# Nanobody substitutions against a ubiquitin-like domain

The target is a ubiquitin-like domain-containing protein from Agaricomycetes.

Target sequence: MSQEPEDVKPKININIQTDDGTKITVLVRRDTKFSKVFQAAEKNSGKSQARTFKFTYEGKRIQKEETPAEVDMEDGDTIDAHLGQVGGGHPW

Starting nanobody, numbered sequentially along the chain: QVQLQESGGGLVQAGGSLRLSCAASGSSFSKAYEGWYRQAPGKQREFVAISPDEVIMYAGSVKGRFTISRDNAKNTVYLQMNSLEPEDTAVYYCNVDSKRRSYWGQGTQVTVSA

Predicted starting complex, target first:
């Protein structure tokens, strides 16, 4: 069995669909941590701040330390973003 | 201070292509959050594409038709727009976000005729 070189892995398209009907397509490597993806999605939405989302894939909560590869995501898969508590006590 | 200059807009028939450019002066793009937004008459400004290095995001309405890219040596970000439709008609704005400031270009008009 041959090993796949990690540094030549292509980016995949991941859809993020929010409760309000907004749809975003994200192009990312499968080894990129979800923290980067969530941060980018929340920052884009939060050009008007204070929006925090819960992110799920196939009904399961995604941890920010995981990667698309670790949850076995493929090109074209969809993450659901659910509006979380607005104005939470967390300062970041 | 960053100054942004958009170019490449114009009139194009449906199904056509345009390439927008946004040249920045005054600082490097390599540390900035860069993106494209658009605003059609009578509508609110909407997100089109954003390019942080590791993660590239597109609005669902432009998926597969628009591509954002950049040339760090030229401090320029691009938006390649293919398969244009009349609904893409809008003023397109370049945005560069530094740590504390958000910079916007003056906008470039894109008009897609049926």
């Amino acid at each position: 069995m041959s090993q796949e070189p990690e540094d030549v892995k292509p980016k995949i398209n991941i859809n993020i669909q929010t409760d309000d009907g907004t749809k975003i397509t994200v192009l990312v490597r499968r080894d990129t941590k979800f923290s980067k993806v969530f941060q980018a999605a929340e920052k884009n939405s939060g050009k008007s701040q204070a929006r925090t989302f819960k992110f799920t894939y196939e009904g399961k909560r995604i941890q920010k330390e995981e990667t698309p590869a670790e949850v076995d995501m493929e090109d074209g898969d969809t993450i659901d973003a659910h509006l979380g508590q607005v104005g939470g006590g967390h300062p970041w | 201070q960053v100054q942004l200059q958009e170019s490449g807009g114009g009139l194009v028939q449906a199904g056509g292509s345009l390439r927008l450019s946004c040249a920045a002066s005054g600082s490097s793009f390599s540390k900035a959050y860069e993106g494209w937004y658009r605003q059609a008459p009578g509508k609110q400004r909407e997100f089109v594409a954003i390019s942080p290095d590791e993660v590239i995001m597109y609005a669902g309405s432009v998926k597969g038709r628009f591509t954002i890219s950049r040339d760090n040596a030229k401090n320029t970000v691009y938006l390649q727009m293919n398969s244009l439709e009349p609904e893409d008609t809008a003023v397109y704005y370049c945005n560069v976000d530094s740590k504390r400031r958000s910079y916007w270009g003056q906008g470039t008009q894109v008009t897609v005729s049926a």

All structures and effects described here come from computational prediction rather than measurement, so real binding may differ.

## 1. I56W

Introducing I56W into the binder leaves its predicted affinity about the same. In CDR2, I56 makes a backbone hydrogen bond with the target's strand residue L27 and packs against it. Tryptophan keeps both interactions and reaches target K11, while binder E54 stops packing against target K36. The position seems to have room for bulk without profiting from it, and the starting design remains the parent.

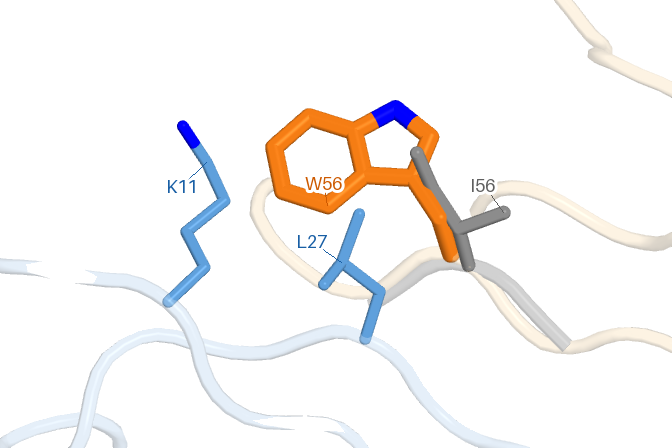
I56W beside target K11 and L27, with the old side chain gray, the new one orange and target residues blue. Throughout, dashed lines are the polar contacts of just the one model drawn; the description keeps to bonds found in a majority of the models.

## 2. M57L and Y58H

According to the structural model, M57L with Y58H sharply decreases binding. The parent's M57 lies between the target's strand (I24, V26) and helix (A40, A41, N44), and its Y58 pairs backbones with target T25. The variant has no reliable docking position. Branched leucine may fit poorly where flexible methionine does, but the histidine could equally be responsible.

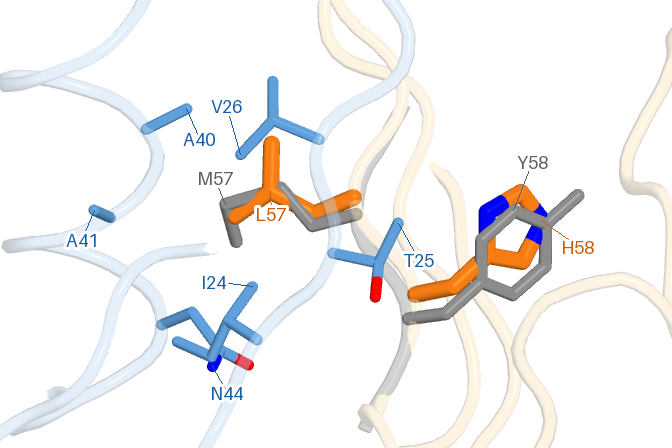
M57L and Y58H with target I24, T25, V26, A40, A41 and N44.

## 3. Y58D

When you put Y58D alone into the binder, predicted affinity falls steeply, and the model cannot place the nanobody with confidence. The bond from Y58 to target T25 uses backbone atoms that aspartate also has, so that contact does not explain the loss. Perhaps the tyrosine side chain holds this stretch of CDR2 in shape for strand pairing.

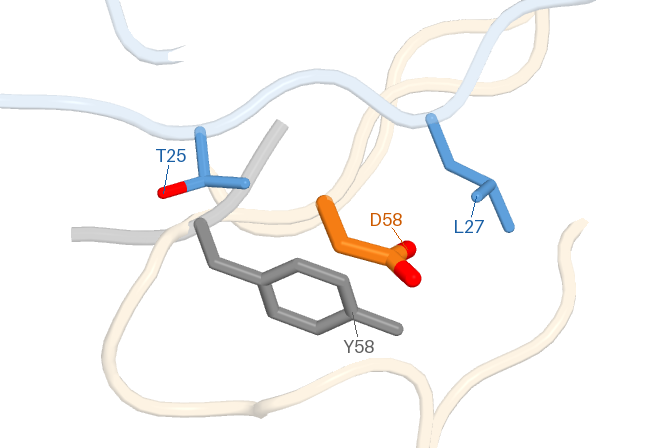
Y58D near target T25 and L27.

## 4. I56V and M57E

Introducing I56V and M57E greatly lowers the binder's predicted affinity, leaving no dependable model of the complex. Valine offers less surface to target L27, and glutamate brings a charge to the largely nonpolar patch around target I24, V26, A40 and A41. Burying that charge is the likelier problem, although the pair does not separate the two effects.

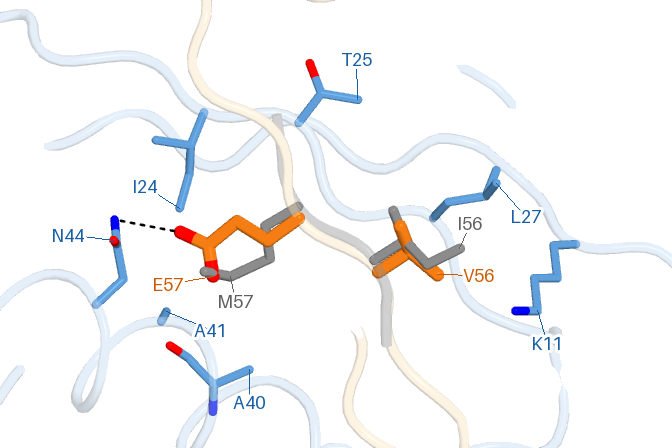
I56V and M57E with target K11, I24, T25, L27, A40, A41 and N44.

## 5. I56L and Y58Q

According to the structural model, I56L with Y58Q decreases binding. These binder positions pair with target L27 and T25 in the parent, but the variant's docking is too uncertain to read contacts from. Leucine preserves size and hydrophobicity, whereas glutamine removes an aromatic ring, so variant 3 makes position 58 the stronger suspect.

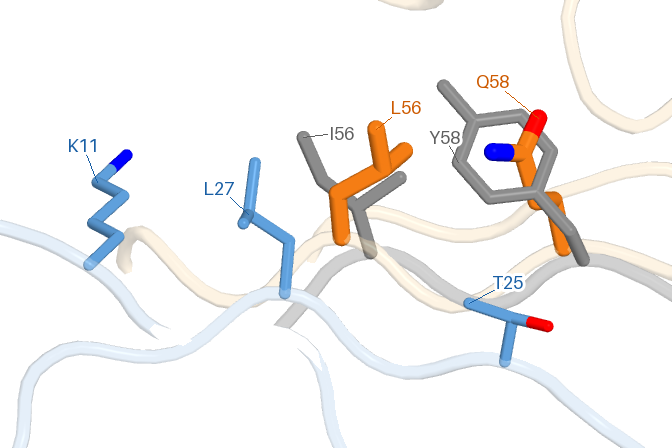
I56L and Y58Q beside target K11, T25 and L27.

## 6. Y33H and V55T

When you put Y33H and V55T into the binder, computed affinity drops a long way and no convincing binding mode emerges. In the parent, Y33 of CDR1 only grazes target A40 and K43, while V55 rests against K36, V37 and A40 on the target's helix. Threonine swaps a methyl for a hydroxyl, which may be costly on that surface, though the histidine cannot be excluded.

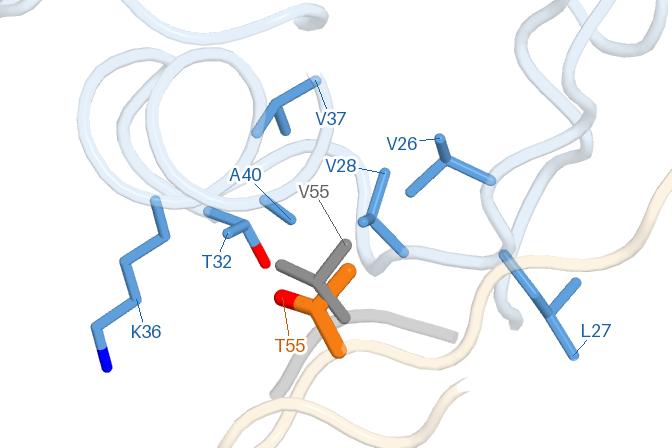
V55T among target V26, L27, V28, T32, K36, V37 and A40.

## 7. M57R and Y58N

Introducing M57R and Y58N is predicted to lower affinity severely, and the binder's placement is again unresolved. Arginine puts a large, charged group where methionine sat between the target's strand and helix, and asparagine removes the ring opposite target T25. Either could plausibly disrupt the interface.

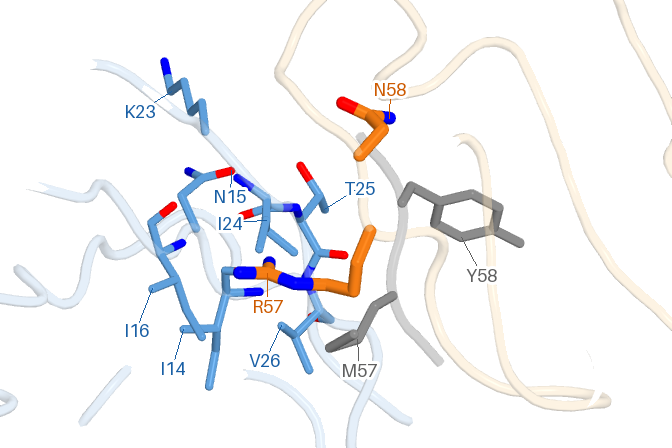
M57R and Y58N, laid onto the parent's pose, with target I14, N15, I16, K23, I24, T25 and V26.

## 8. E54D and V55I

According to the structural model, E54D with V55I increases binding. The parent's E54 packs against target K36 and forms a salt bridge with it. The shorter D54 instead bridges to target R29 and makes a backbone hydrogen bond to target K11. I55 keeps valine's contacts with target K36 and V37 but exchanges A40 for T32, and binder Y37, in the framework, now touches target N44.

The acid has a new partner and the hydrophobic side chain extends toward a target loop; either or both may account for the gain. This variant becomes the parent.

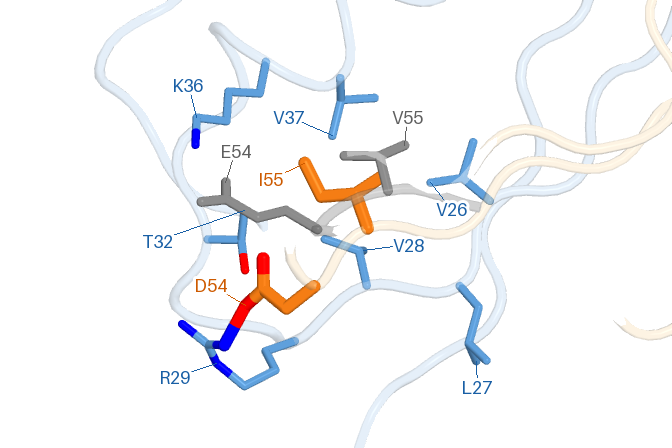
E54D and V55I with target V26, L27, V28, R29, T32, K36 and V37.

## 9. I50H

When you put I50H into the binder, predicted affinity falls heavily and the model finds no trustworthy pose. In the parent, I50 of CDR2 merely brushes target A40 and N44, so lost contact is a weak explanation. A rigid, polar ring may crowd the helix or unsettle the neighboring binder side chains.

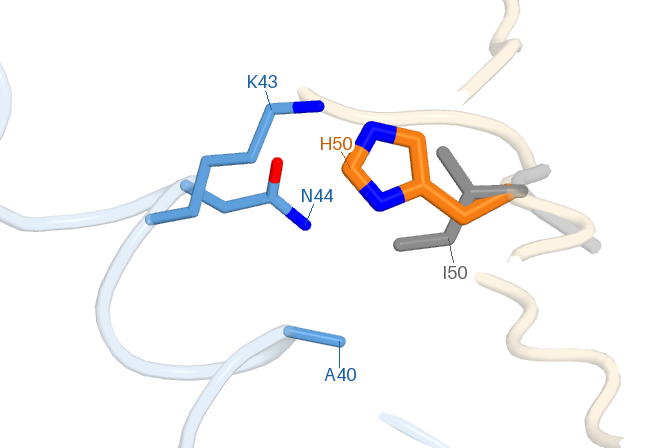
I50H facing target A40, K43 and N44.

## 10. I56L

Introducing I56L by itself raises the binder's predicted affinity. Leucine retains isoleucine's backbone hydrogen bond and packing with target L27, and the neighboring binder M57 gains contact with target V37. Moving the side-chain branch outward may let the strand settle a little differently. The result also points to Y58Q as the liability in variant 5, albeit on an earlier background. L56 is carried into the new parent.

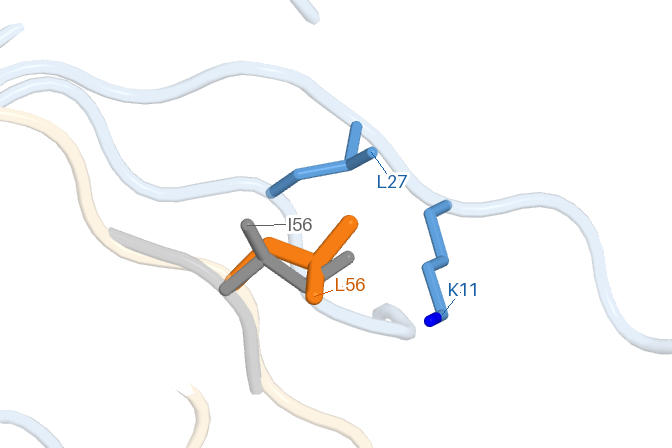
I56L beside target K11 and L27.

## 11. S98K

According to the structural model, S98K strongly decreases binding. Neither serine nor lysine at this CDR3 position makes a persistent target contact, but binder Y33 loses the hydrogen bond it makes to target Q39 in the parent. An indirect effect on the loops is possible, as is repulsion from the target's lysine-bearing helix; the contacts alone do not account for so large a drop.

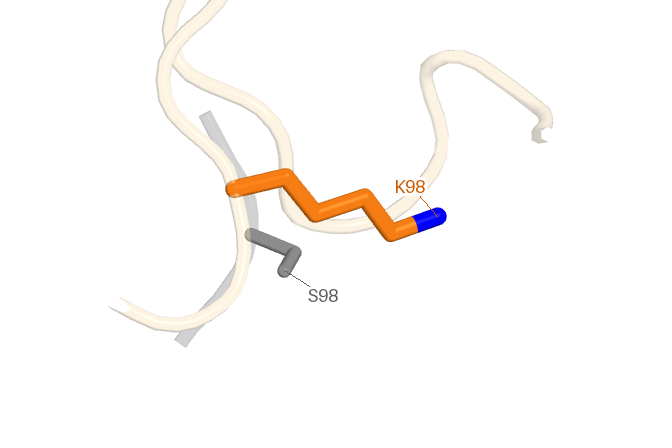
S98K, with no target residue close enough to draw.

## 12. M57L and D97H

When you put M57L and D97H into the binder, modelled affinity falls sharply, with no well-defined complex. The parent's M57 contacts target I24, V26, V37, A40 and A41, and D97 in CDR3 forms a salt bridge with target K43. The variant reshapes the central hydrophobic side chain and removes that negative charge. As in variant 2, leucine's own contribution is not isolated.

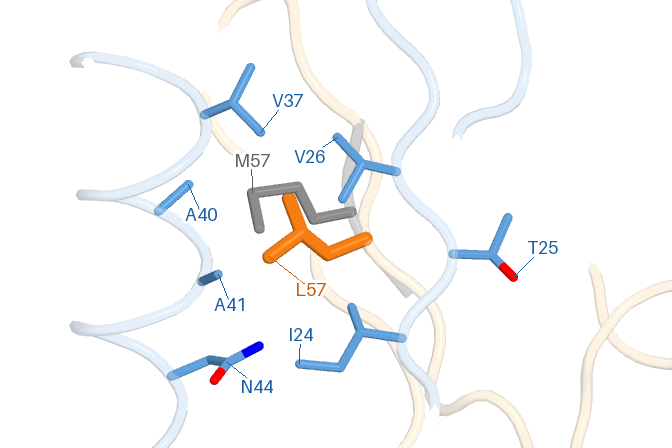
M57L among target I24, T25, V26, V37, A40, A41 and N44.

## 13. L56A and Y58F

Introducing L56A and Y58F greatly lowers predicted affinity. Both backbone hydrogen bonds, to target L27 and T25, survive, but alanine no longer packs against L27. Binder M57 also loses target V37, while binder I55 picks up target K36. Strand pairing alone appears insufficient: the missing leucine contact is a plausible cause, though the tyrosine hydroxyl may matter too.

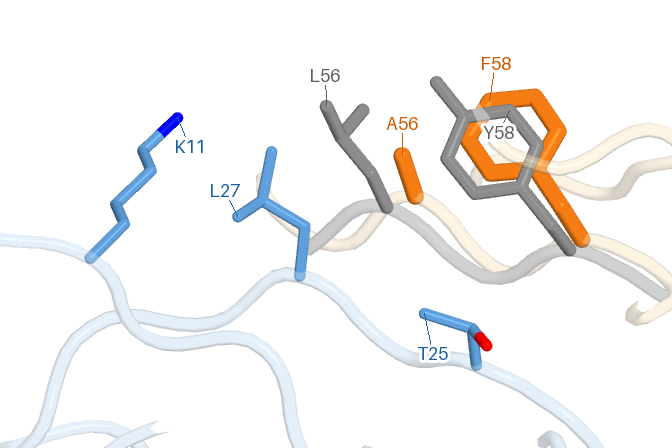
L56A and Y58F with target K11, T25 and L27.

## 14. K31G and Y33M

According to the structural model, K31G with Y33M leaves binding essentially unaffected. Binder position 31 has no lasting target contact either way. At 33, tyrosine's hydrogen bond to target Q39 gives way to methionine packing against Q39 and A40. Nonpolar contact may compensate here, which suggests the hydrogen bond is replaceable. The parent stays as it is.

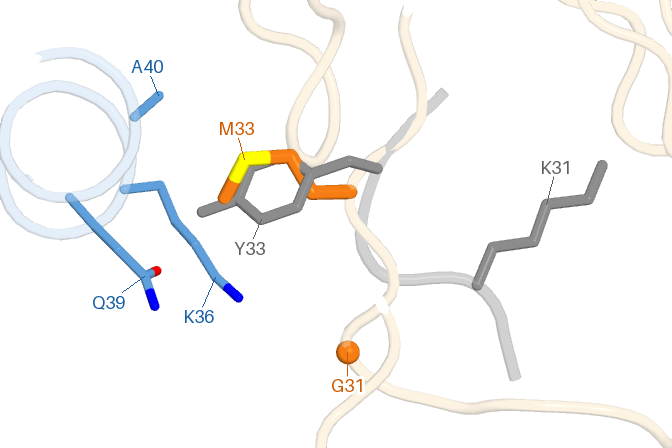
K31G and Y33M near target K36, Q39 and A40.

## 15. Y58L and D97Y

When you put Y58L and D97Y into the binder, predicted affinity falls steeply and the docking becomes uncertain. Leucine replaces the aromatic ring opposite target T25, and tyrosine cannot reproduce the salt bridge from D97 to target K43. Both positions have featured in earlier losses, so neither can be singled out.

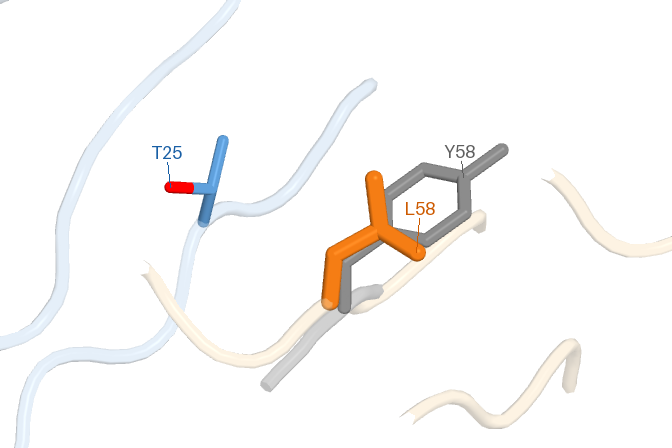
Y58L opposite target T25.

## 16. F29I

Introducing F29I lowers the binder's predicted affinity. This CDR1 position makes no sustained contact with the target before or after, yet binder Y33 loses its hydrogen bond to target Q39. Phenylalanine may support the loop from within, so that a smaller side chain shifts Y33 without supplying any compensating contact.

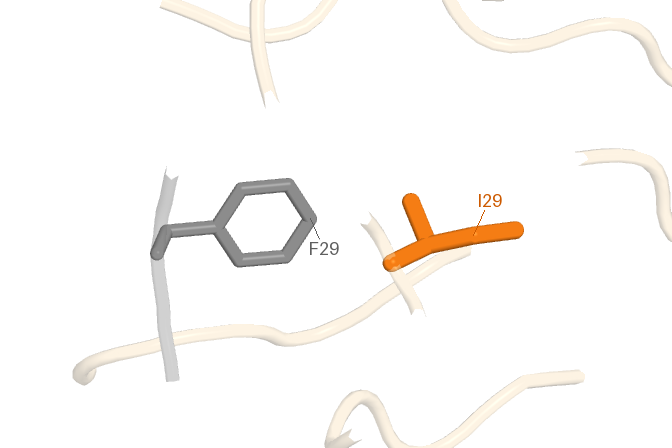
F29I, with the parent laid onto the variant's pose and no target residue near enough to draw.

## 17. P52I and I55W

According to the structural model, P52I with I55W decreases binding substantially. At binder position 52, isoleucine only skims target A40, as proline did. W55 keeps I55's contacts with target V28 and V37, gives up T32 and adds V26 and K36. Meanwhile, binder M57 loses target V37 and A41, and binder Y33 loses its bond to target Q39. The indole may be too bulky, making its new contacts at its neighbors' expense.

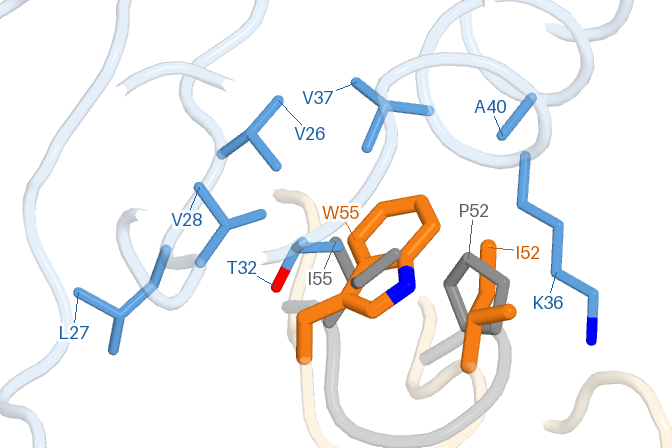
P52I and I55W with target V26, L27, V28, T32, K36, V37 and A40.

## 18. K31D and P52I

When you put K31D and P52I into the binder, predicted affinity rises. Where proline hardly reached target A40, I52 now packs against target K36, and binder D54 adds packing against target K11. D31, like the lysine it replaces, has no stable target contact, though its negative charge may suit the basic surface nearby. Credit cannot be divided between the two, but the result makes I55W the likelier problem in variant 17. Both substitutions are kept.

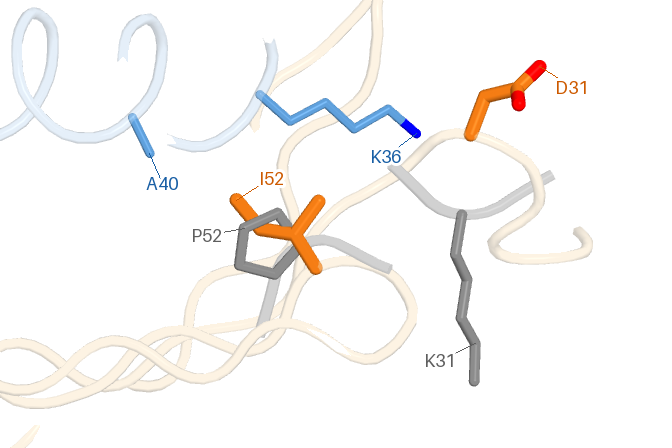
K31D and P52I with target K36 and A40.

## The final design

Variant 18 is the best of the run, carrying K31D, P52I, E54D, V55I and I56L. It has a confidently modelled interface and is predicted to bind far better than the starting nanobody.

Final sequence: QVQLQESGGGLVQAGGSLRLSCAASGSSFSDAYEGWYRQAPGKQREFVAISIDDILMYAGSVKGRFTISRDNAKNTVYLQMNSLEPEDTAVYYCNVDSKRRSYWGQGTQVTVSA

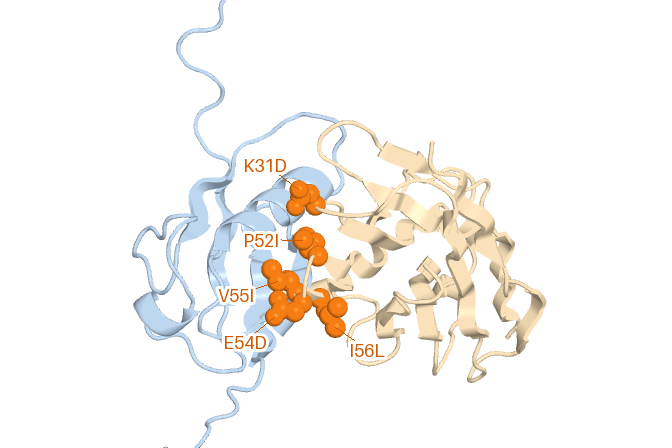
The final complex, with the target pale blue, the binder pale orange and side chains that differ from the start as orange spheres.

## What this target wants from a binder

The predictions favor a binder that pairs with the target's strand and fills the space between that strand and the helix. Binder L56, Y58 and G60 make backbone hydrogen bonds to target L27, T25 and K23, while I55 and M57 cover the nonpolar surface around target I24, V26, V28, V37 and A40. Medium-sized hydrophobic residues do best at 55 and 56, particularly isoleucine and leucine, respectively. Methionine at 57 and tyrosine at 58 are worth keeping: every variant replacing either is predicted to bind worse, although only Y58D was tested alone.

Around this core, the model favors acids facing the target's basic residues. In the final complex, binder D53 pairs with target K36, D54 with R29 and D97 with K43. Binder I52 also packs against target K36, Y33 hydrogen-bonds to target K43, and framework Y37 and F47 meet target N44.

The predictions argue against charge at 57, a polar or very bulky residue at 55 and alanine at 56, all inferred from paired substitutions. I50H, S98K and F29I are each unfavorable alone, so even binder positions with little or no target contact call for care.